The target is a cell wall assembly protein from Bacillales: MWKEFISSISKDYLFKEPVINSELTQITAELKVELPEELLELLKETNGVFDNYGCPLIWSTSQIVKENLYFRNEVEFKDIYMPFDHLLFFSDAGNGDLFGYRILNGCIQNDDIYVWNHEDDSRKWIAPSLEAFIKGWATGEISV

The starting design is a 64-residue minibinder: VRERLSDRSYEALKWIAGMLVDYGLANEPSIREHARRFSNALGGRVSEDEIFEELVELVEEVQQ

Co-folded model of the target and the binder:
Amino acid sequence: MWKEFISSISKDYLFKEPVINSELTQITAELKVELPEELLELLKETNGVFDNYGCPLIWSTSQIVKENLYFRNEVEFKDIYMPFDHLLFFSDAGNGDLFGYRILNGCIQNDDIYVWNHEDDSRKWIAPSLEAFIKGWATGEISV
Amino acid sequence: VRERLSDRSYEALKWIAGMLVDYGLANEPSIREHARRFSNALGGRVSEDEIFEELVELVEEVQQ
Repeated sequence: MWKEFISSISKDYLFKEPVINSELTQITAELKVELPEELLELLKETNGVFDNYGCPLIWSTSQIVKENLYFRNEVEFKDIYMPFDHLLFFSDAGNGDLFGYRILNGCIQNDDIYVWNHEDDSRKWIAPSLEAFIKGWATGEISV
Repeated sequence: VRERLSDRSYEALKWIAGMLVDYGLANEPSIREHARRFSNALGGRVSEDEIFEELVELVEEVQQ
């Protein structure tokens, strides 16, 4: 189970109520993409995971919808960044960098995790799965 | 502080302030931890304390 896995890595994470179907439907309706199975299974246990400082490990569904739409639609970004519609962000590093899946042809086709760097606009691979990302980020093996 | 931040970095800091308010994290420990992480991402070109002060101001603006 995801909550047990995360708790085994760190006691500092806080969990939320499980996602409900209407919240999941909102993601598909607003972002036009199906969630990867690993992320969906996690959200069914806890709709978001945050540390003691409020830095997210995993955003809630409402934040996933809000922030992905923000980055896709913000007119101020169009002059300084490449488009964001090929990414589905689900977390952030607390420093302005975001973590996400790559969308290709309207679909997330593998479990690879990428980081968007807000200073240089790079979109780099950092983990082969959500499990690997959570372990690496929570332990500090992955850093930004 | 603003003059030492690129437009990209400043937009990121404004976004962080909005998130802290939206998620109920507009408290000193949370603001300071984000300021620390932000300053580290800049390689310390702007100190944590300077980022903290700017972030407090941005959080207050969001709350108005």

The site combines a target helix bearing Glu67, Tyr70 and Phe71 with loops around Tyr53, Asn95 and His118. Binder helix 1 lies against that helix and reaches the loops, while helix 2 runs from target Tyr53 to Asn95. Every structure and outcome here is computed, and none is measured. Each variant is compared with the parent sequence, the best design up to that point.

Q: What does R37H/A41Y do in binder helix 2?

A: The variant is predicted to bind far worse. In the parent, binder Arg37 forms a salt bridge with target Asp51, lies against Cys55 and Gly94, and hydrogen-bonds to the Ala93 backbone. Binder Ala41 touches target Asn95. Histidine may lack arginine's reach, but the variant cannot be placed reliably, so neither mutation can be singled out.

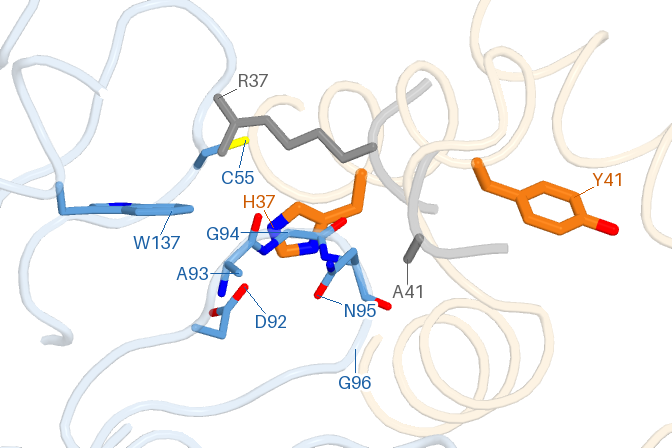
R37H/A41Y is laid onto the parent's pose near target Cys55, Gly94 and Asn95, with old side chains gray, new ones orange and target residues blue. The close-ups each come from a single predicted structure, whose polar contacts are dashed; the text counts only contacts that most of the models share.

Q: How does I16N/R37N fare, with an asparagine in each helix?

A: It comes out far behind in the prediction. Binder Ile16 normally rests against target Asn95, so both mutations alter residues facing the same loop. No dependable pose emerges. Asparagine offers less nonpolar surface than isoleucine, is shorter than arginine and suits helices poorly, any of which could contribute.

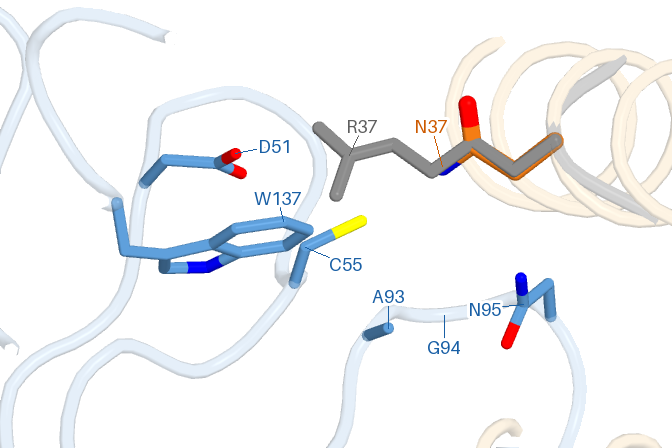
R37N is overlaid on the parent's pose beside target Asp51, Cys55 and Ala93.

Q: And S9H/R37S?

A: This is expected to be a much weaker binder, and its position on the target is uncertain. Ser9, in binder helix 1, only grazes target His118 and Glu119 in the parent. Losing the well-connected binder Arg37 seems the likelier cause, although the added histidine could also interfere.

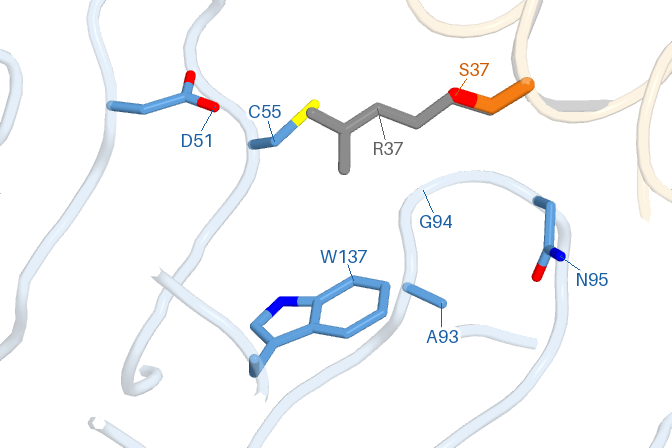
R37S is superimposed on the parent's pose near target Asp51, Gly94 and Asn95.

Q: What follows from E11D/F38I?

A: The pair is computed to be strongly unfavorable. In binder helix 1, Glu11 sits near the like charge of target Glu76, whereas Asp11 has no lasting contact. In helix 2, Phe38 leans on target Asn95, but the variant docks differently, with Ile38 brushing target Met82, Pro83 and His86. A side chain branched close to the backbone may fit the original arrangement poorly.

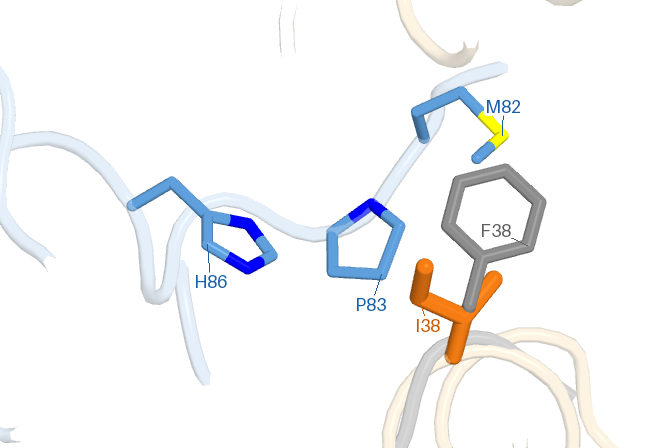
F38I appears near target Met82, Pro83 and His86, with the old binder laid onto the new pose.

Q: What happens with W15F/Y23H in helix 1?

A: The mutations are predicted to be harmless, with no clear gain. Binder Trp15 nestles among target Trp59, Glu67, Tyr70, Phe71, Asp92, Gly96 and Leu98, and hydrogen-bonds to Glu67. Phe15 loses that bond but still meets Glu67, Tyr70, Phe71 and Leu98, suggesting that a smaller aromatic ring can serve. There may also be compensation: binder His23 presses on target Gln63, which Tyr23 only skims, and binder Met19 reaches target Asp92. The parent sequence stays.

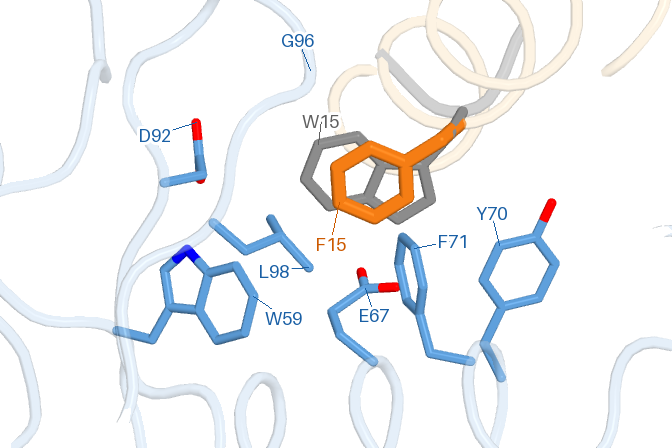
W15F is shown among target Trp59, Glu67, Tyr70, Phe71 and Leu98.

Q: Where does P29I/R45H land?

A: It comes out ahead in the prediction and becomes the parent sequence. In binder helix 2, Pro29 hardly reaches target Tyr53, while Ile29 settles against it, a reasonable pairing of aliphatic and aromatic surfaces. Binder loop position 45 has no persistent target contact as either arginine or histidine. The packing may help, but an indirect effect of His45 is also possible.

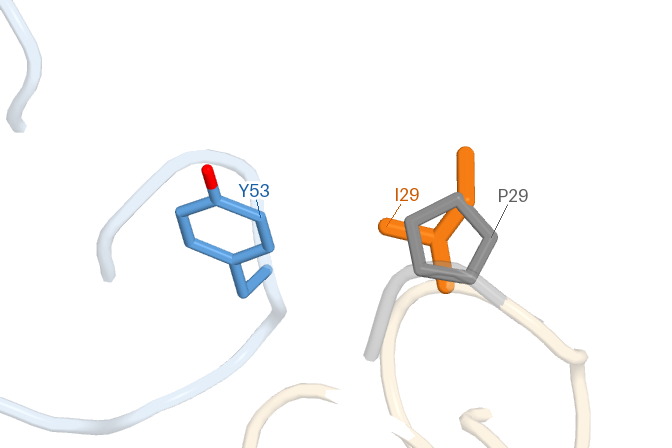
P29I is shown beside target Tyr53.

Q: What is the effect of W15K/R37S?

A: It is predicted to be very harmful. The binder gives up both the ring that sits against target Tyr70 and Phe71 and the arginine that spans target Asp51 and Ala93, and no trustworthy pose results. Lysine could in principle pair with nearby acids, but it probably replaces a broad, flat ring poorly.

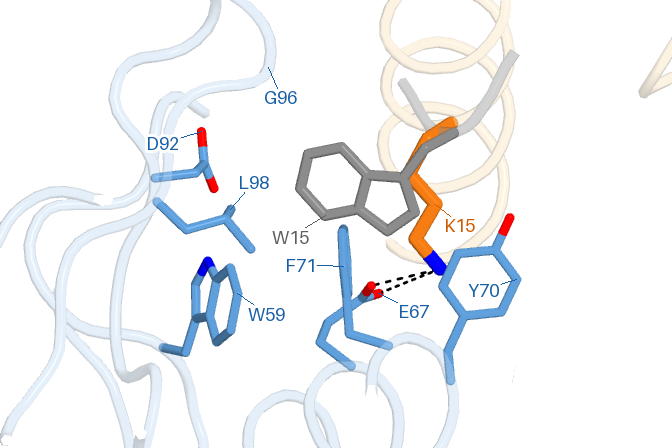
W15K is drawn with target Glu67, Tyr70, Phe71 and Asp92.

Q: How about E11A/A41F?

A: This variant is expected to be a stronger binder, and both mutations are carried forward. Binder Ala11 removes a negative charge near target Glu76 and lightly touches Phe77 and Ile80, while binder Lys14 gains a salt bridge to Glu76. Where Ala41 meets only target Asn95, Phe41 also covers Asp97, Asn117, His118 and Glu119. Less repulsion and more buried surface are both plausible contributors.

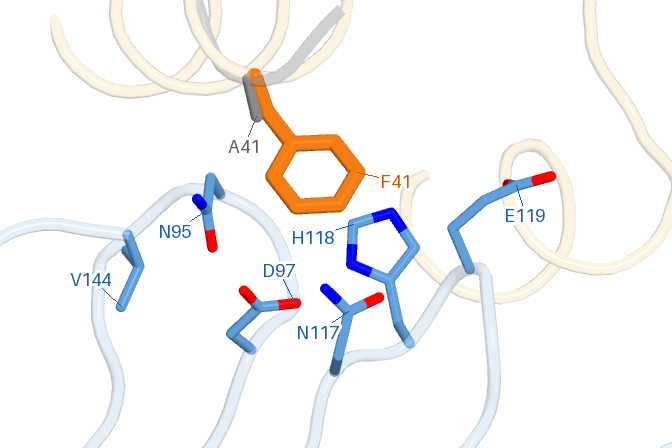
A41F is shown with target Asn95, Asp97, Asn117, His118 and Glu119.

Q: What does I16Y/D22V do in helix 1?

A: It is predicted to bind much worse. Binder Ile16 touches target Asn95 and Gly96, and Tyr16 adds hydrogen bonds to Asp92 and the backbone from Gly94 to Gly96. However, binder Val22 merely touches target Lys66, where Asp22 makes a salt bridge, and binder Trp15, Tyr23 and Phe41 each lose some packing. The new bonds may not repay the lost charge pair and the disturbance to other residues.

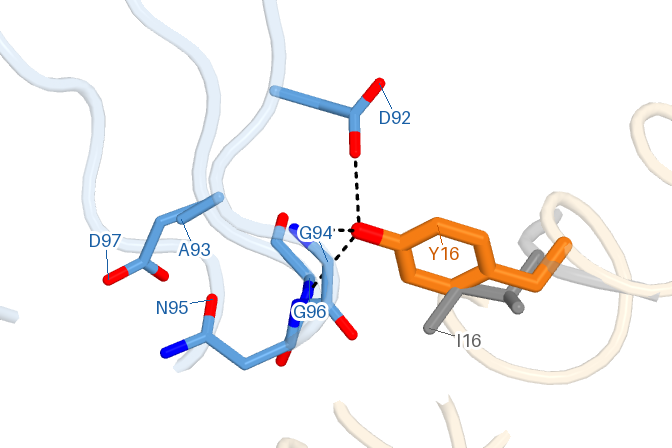
I16Y is drawn against the target stretch from Asp92 to Asp97.

Q: And S30D/F38I in helix 2?

A: The variant falls far behind in the prediction. Binder Ser30 hydrogen-bonds to the backbone of target Tyr53, but Asp30 finds no stable partner. The pose changes, and binder residue 38 leaves target Asn95 for Met82 and Pro83. A shift in both F38I variants casts suspicion on isoleucine, though neither tests it alone.

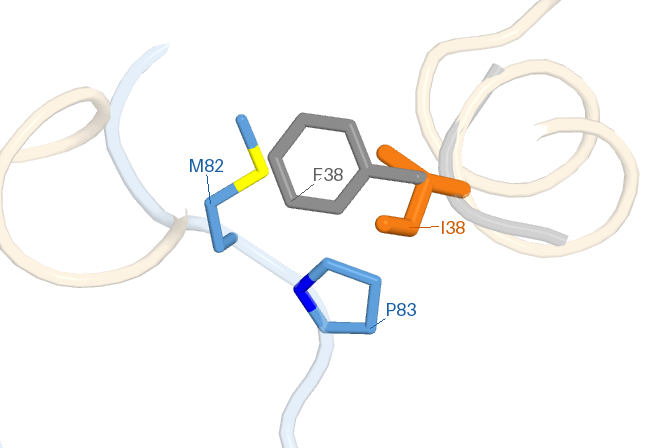
F38I is shown by target Met82 and Pro83, with the old binder superimposed on the new pose.

Q: How does W15R/F41S compare with the parent?

A: It is computed to be highly unfavorable. Binder Arg15 makes salt bridges with target Glu67 and Asp92 and still meets Tyr70 and Phe71, but lacks tryptophan's contacts with Trp59 and Leu98. Of the target residues that Phe41 covers, Ser41 keeps only Asn95, and binder Ile16 loses its hold on that loop. New charge pairs apparently cannot make up for so much lost packing.

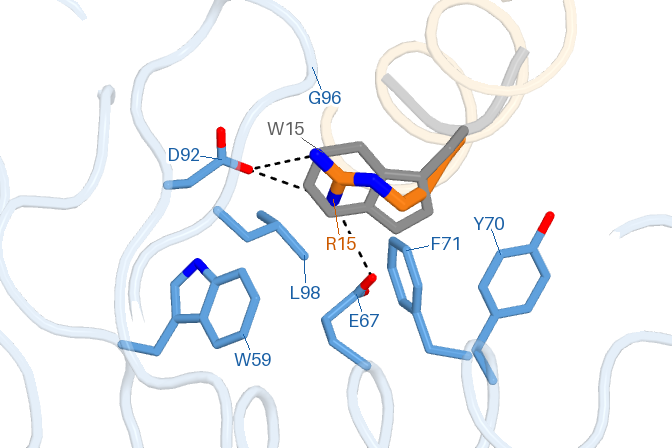
W15R appears among target Trp59, Glu67, Tyr70, Phe71 and Asp92.

Q: What comes of I29P/F38K?

A: The pair is predicted to be helpful and gives the new parent sequence. The restored binder Pro29 now rests on target Tyr53, so that contact does not require isoleucine. Binder Lys38 keeps phenylalanine's contact with target Asn95 and adds a hydrogen bond to His118. Its flexible stem and charged tip may suit this polar, acidic region, even though some packing against target Gly96 and Asp97 is lost.

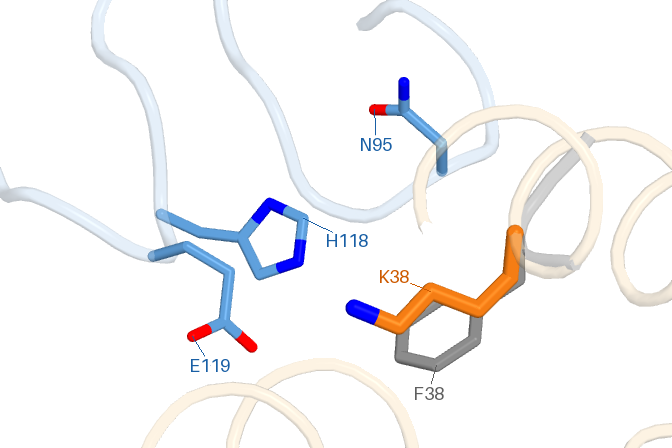
F38K is shown with target Asn95, His118 and Glu119.

Q: What about K14H/R37Q?

A: This is expected to be a weaker binder. Binder His14 gives up lysine's salt bridge to target Glu76 and just brushes Tyr70. Binder Gln37 still lies against target Gly94 and Asn95 but loses Asp51, Cys55 and the Ala93 backbone bond. Both mutations remove long, positive side chains from an acidic surface, which may explain the decline.

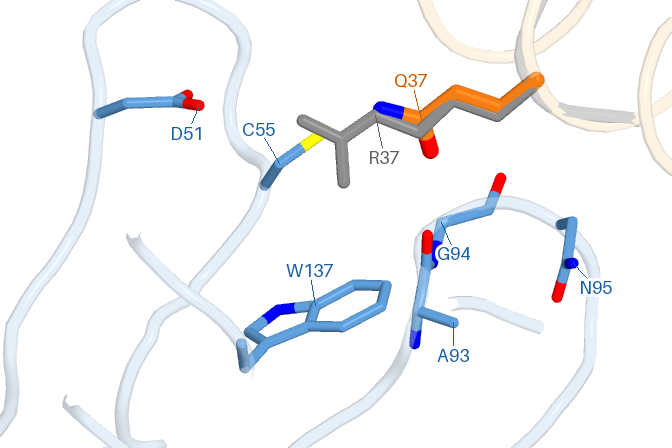
R37Q is drawn with target Asp51, Cys55, Ala93, Gly94 and Asn95.

Q: How does S30T/E33D turn out?

A: It comes out about level in the prediction and is not carried forward. Binder Thr30 loses serine's hydrogen bond to the target Tyr53 backbone, and Asp33 loses glutamate's packing on that residue. Binder Arg37 also lets go of target Asp51 and Cys55, while binder Leu25 picks up Cys55. The contacts do not readily explain the tie, which suggests that even the Asp51 salt bridge is dispensable.

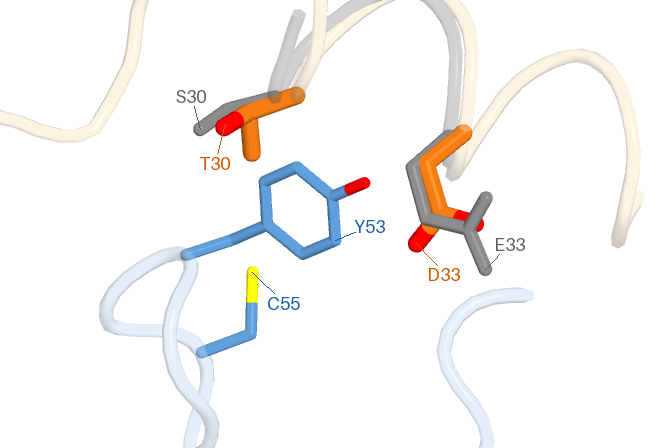
S30T/E33D is shown beside target Tyr53 and Cys55.

Q: What if the mutations are I16M/L25M?

A: They are computed to be roughly neutral, and the parent is retained. Binder Met16 keeps isoleucine's contact with target Asn95 and adds Gly96. In the binder loop, Met25 lies on target Gly54 just as leucine does. Both positions seem to accept another nonpolar side chain of similar size.

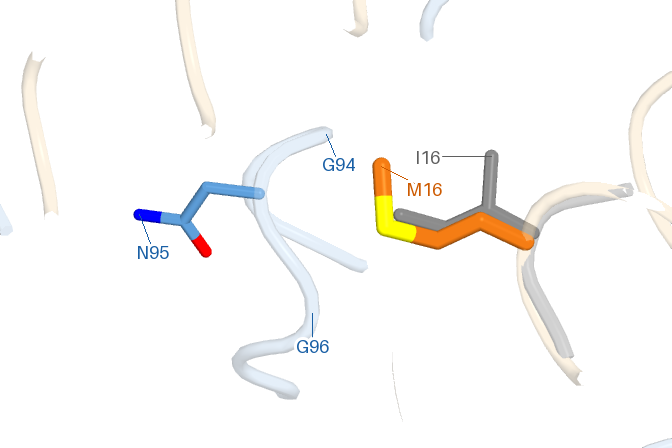
I16M appears next to target Gly94, Asn95 and Gly96.

Q: What does Y23T/H34V bring?

A: It is predicted to bind worse. In this parent, binder Tyr23 contacts target Gln63 and hydrogen-bonds to Glu67, whereas Thr23 reaches only Gln63. In helix 2, His34 sits against target Gly94, which Val34 scarcely meets. The shorter, branched side chains probably cover the surface less well, despite new contacts elsewhere with target Phe77 and the Asn95 backbone.

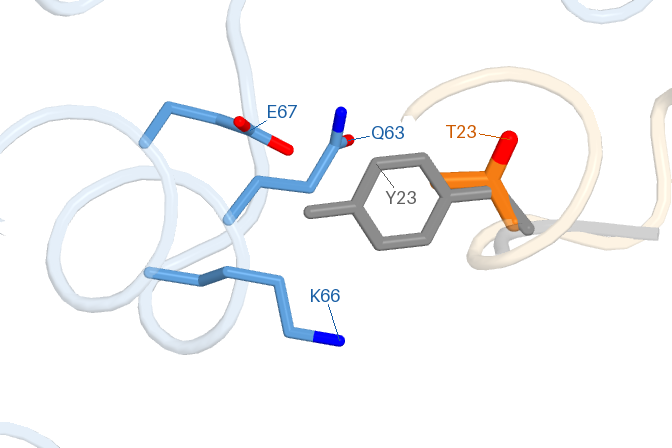
Y23T is shown with target Gln63, Lys66 and Glu67.

Q: What is the outcome of W15L/I16G?

A: The pair is predicted to be severely harmful, and the model finds no convincing placement. Leucine lacks the ring that binder Trp15 sets among the target aromatics, along with its hydrogen bond to Glu67. Glycine removes the side chain facing target Asn95 and may also loosen binder helix 1.

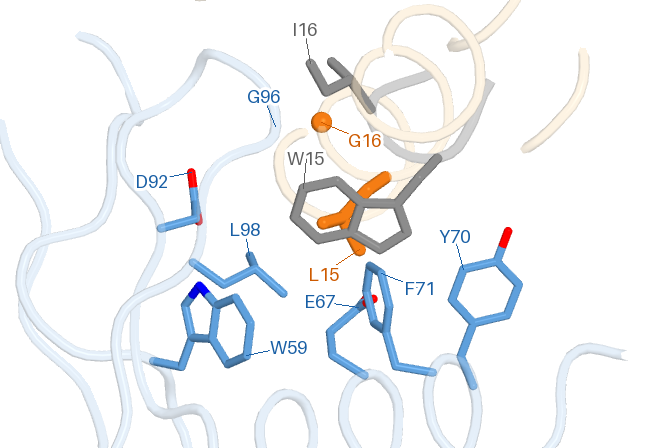
W15L/I16G is drawn with target Trp59, Glu67, Tyr70, Phe71 and Gly96.

The best design overall is the I29P/F38K variant, which differs from the start by E11A/F38K/A41F/R45H and is predicted to bind far better: VRERLSDRSYAALKWIAGMLVDYGLANEPSIREHARRKSNFLGGHVSEDEIFEELVELVEEVQQ

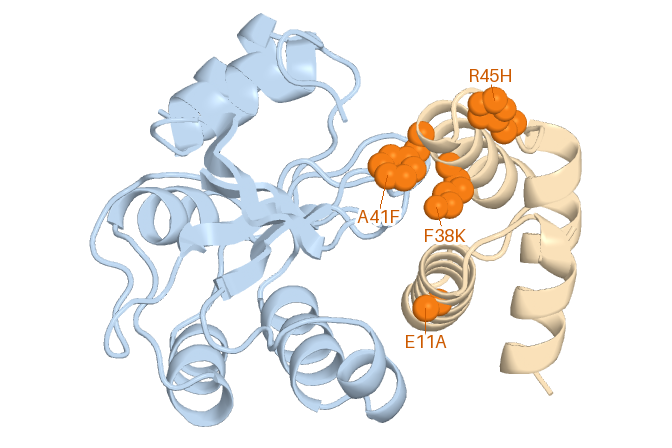
The whole final complex shows the target in pale blue and the binder in pale orange, with side chains that differ from the start as orange spheres.

Against this target, the predictions favor an aromatic residue at binder position 15, facing target Tyr70, Phe71 and Leu98. Tryptophan covers the patch broadly, and phenylalanine is tolerated alongside His23. Elsewhere on helix 1, they favor a medium nonpolar residue at 16 and a ring at 23. Charge is best matched locally, with neutral Ala11 and positive Lys14 near target Glu76, and Asp22 opposite target Lys66.

On binder helix 2, they favor Arg37 along the target loop from Ala93 to Asn95, with Lys38 and Phe41 spanning target Asn95 and His118. Binder positions 25, 29, 30 and 33 appear more forgiving of modest changes.

The choices to avoid are charged or aliphatic residues at binder position 15, shorter residues at 37, isoleucine at 38, and glycine, asparagine or tyrosine at 16. Because every mutation comes paired with another, these preferences for single positions remain inferences.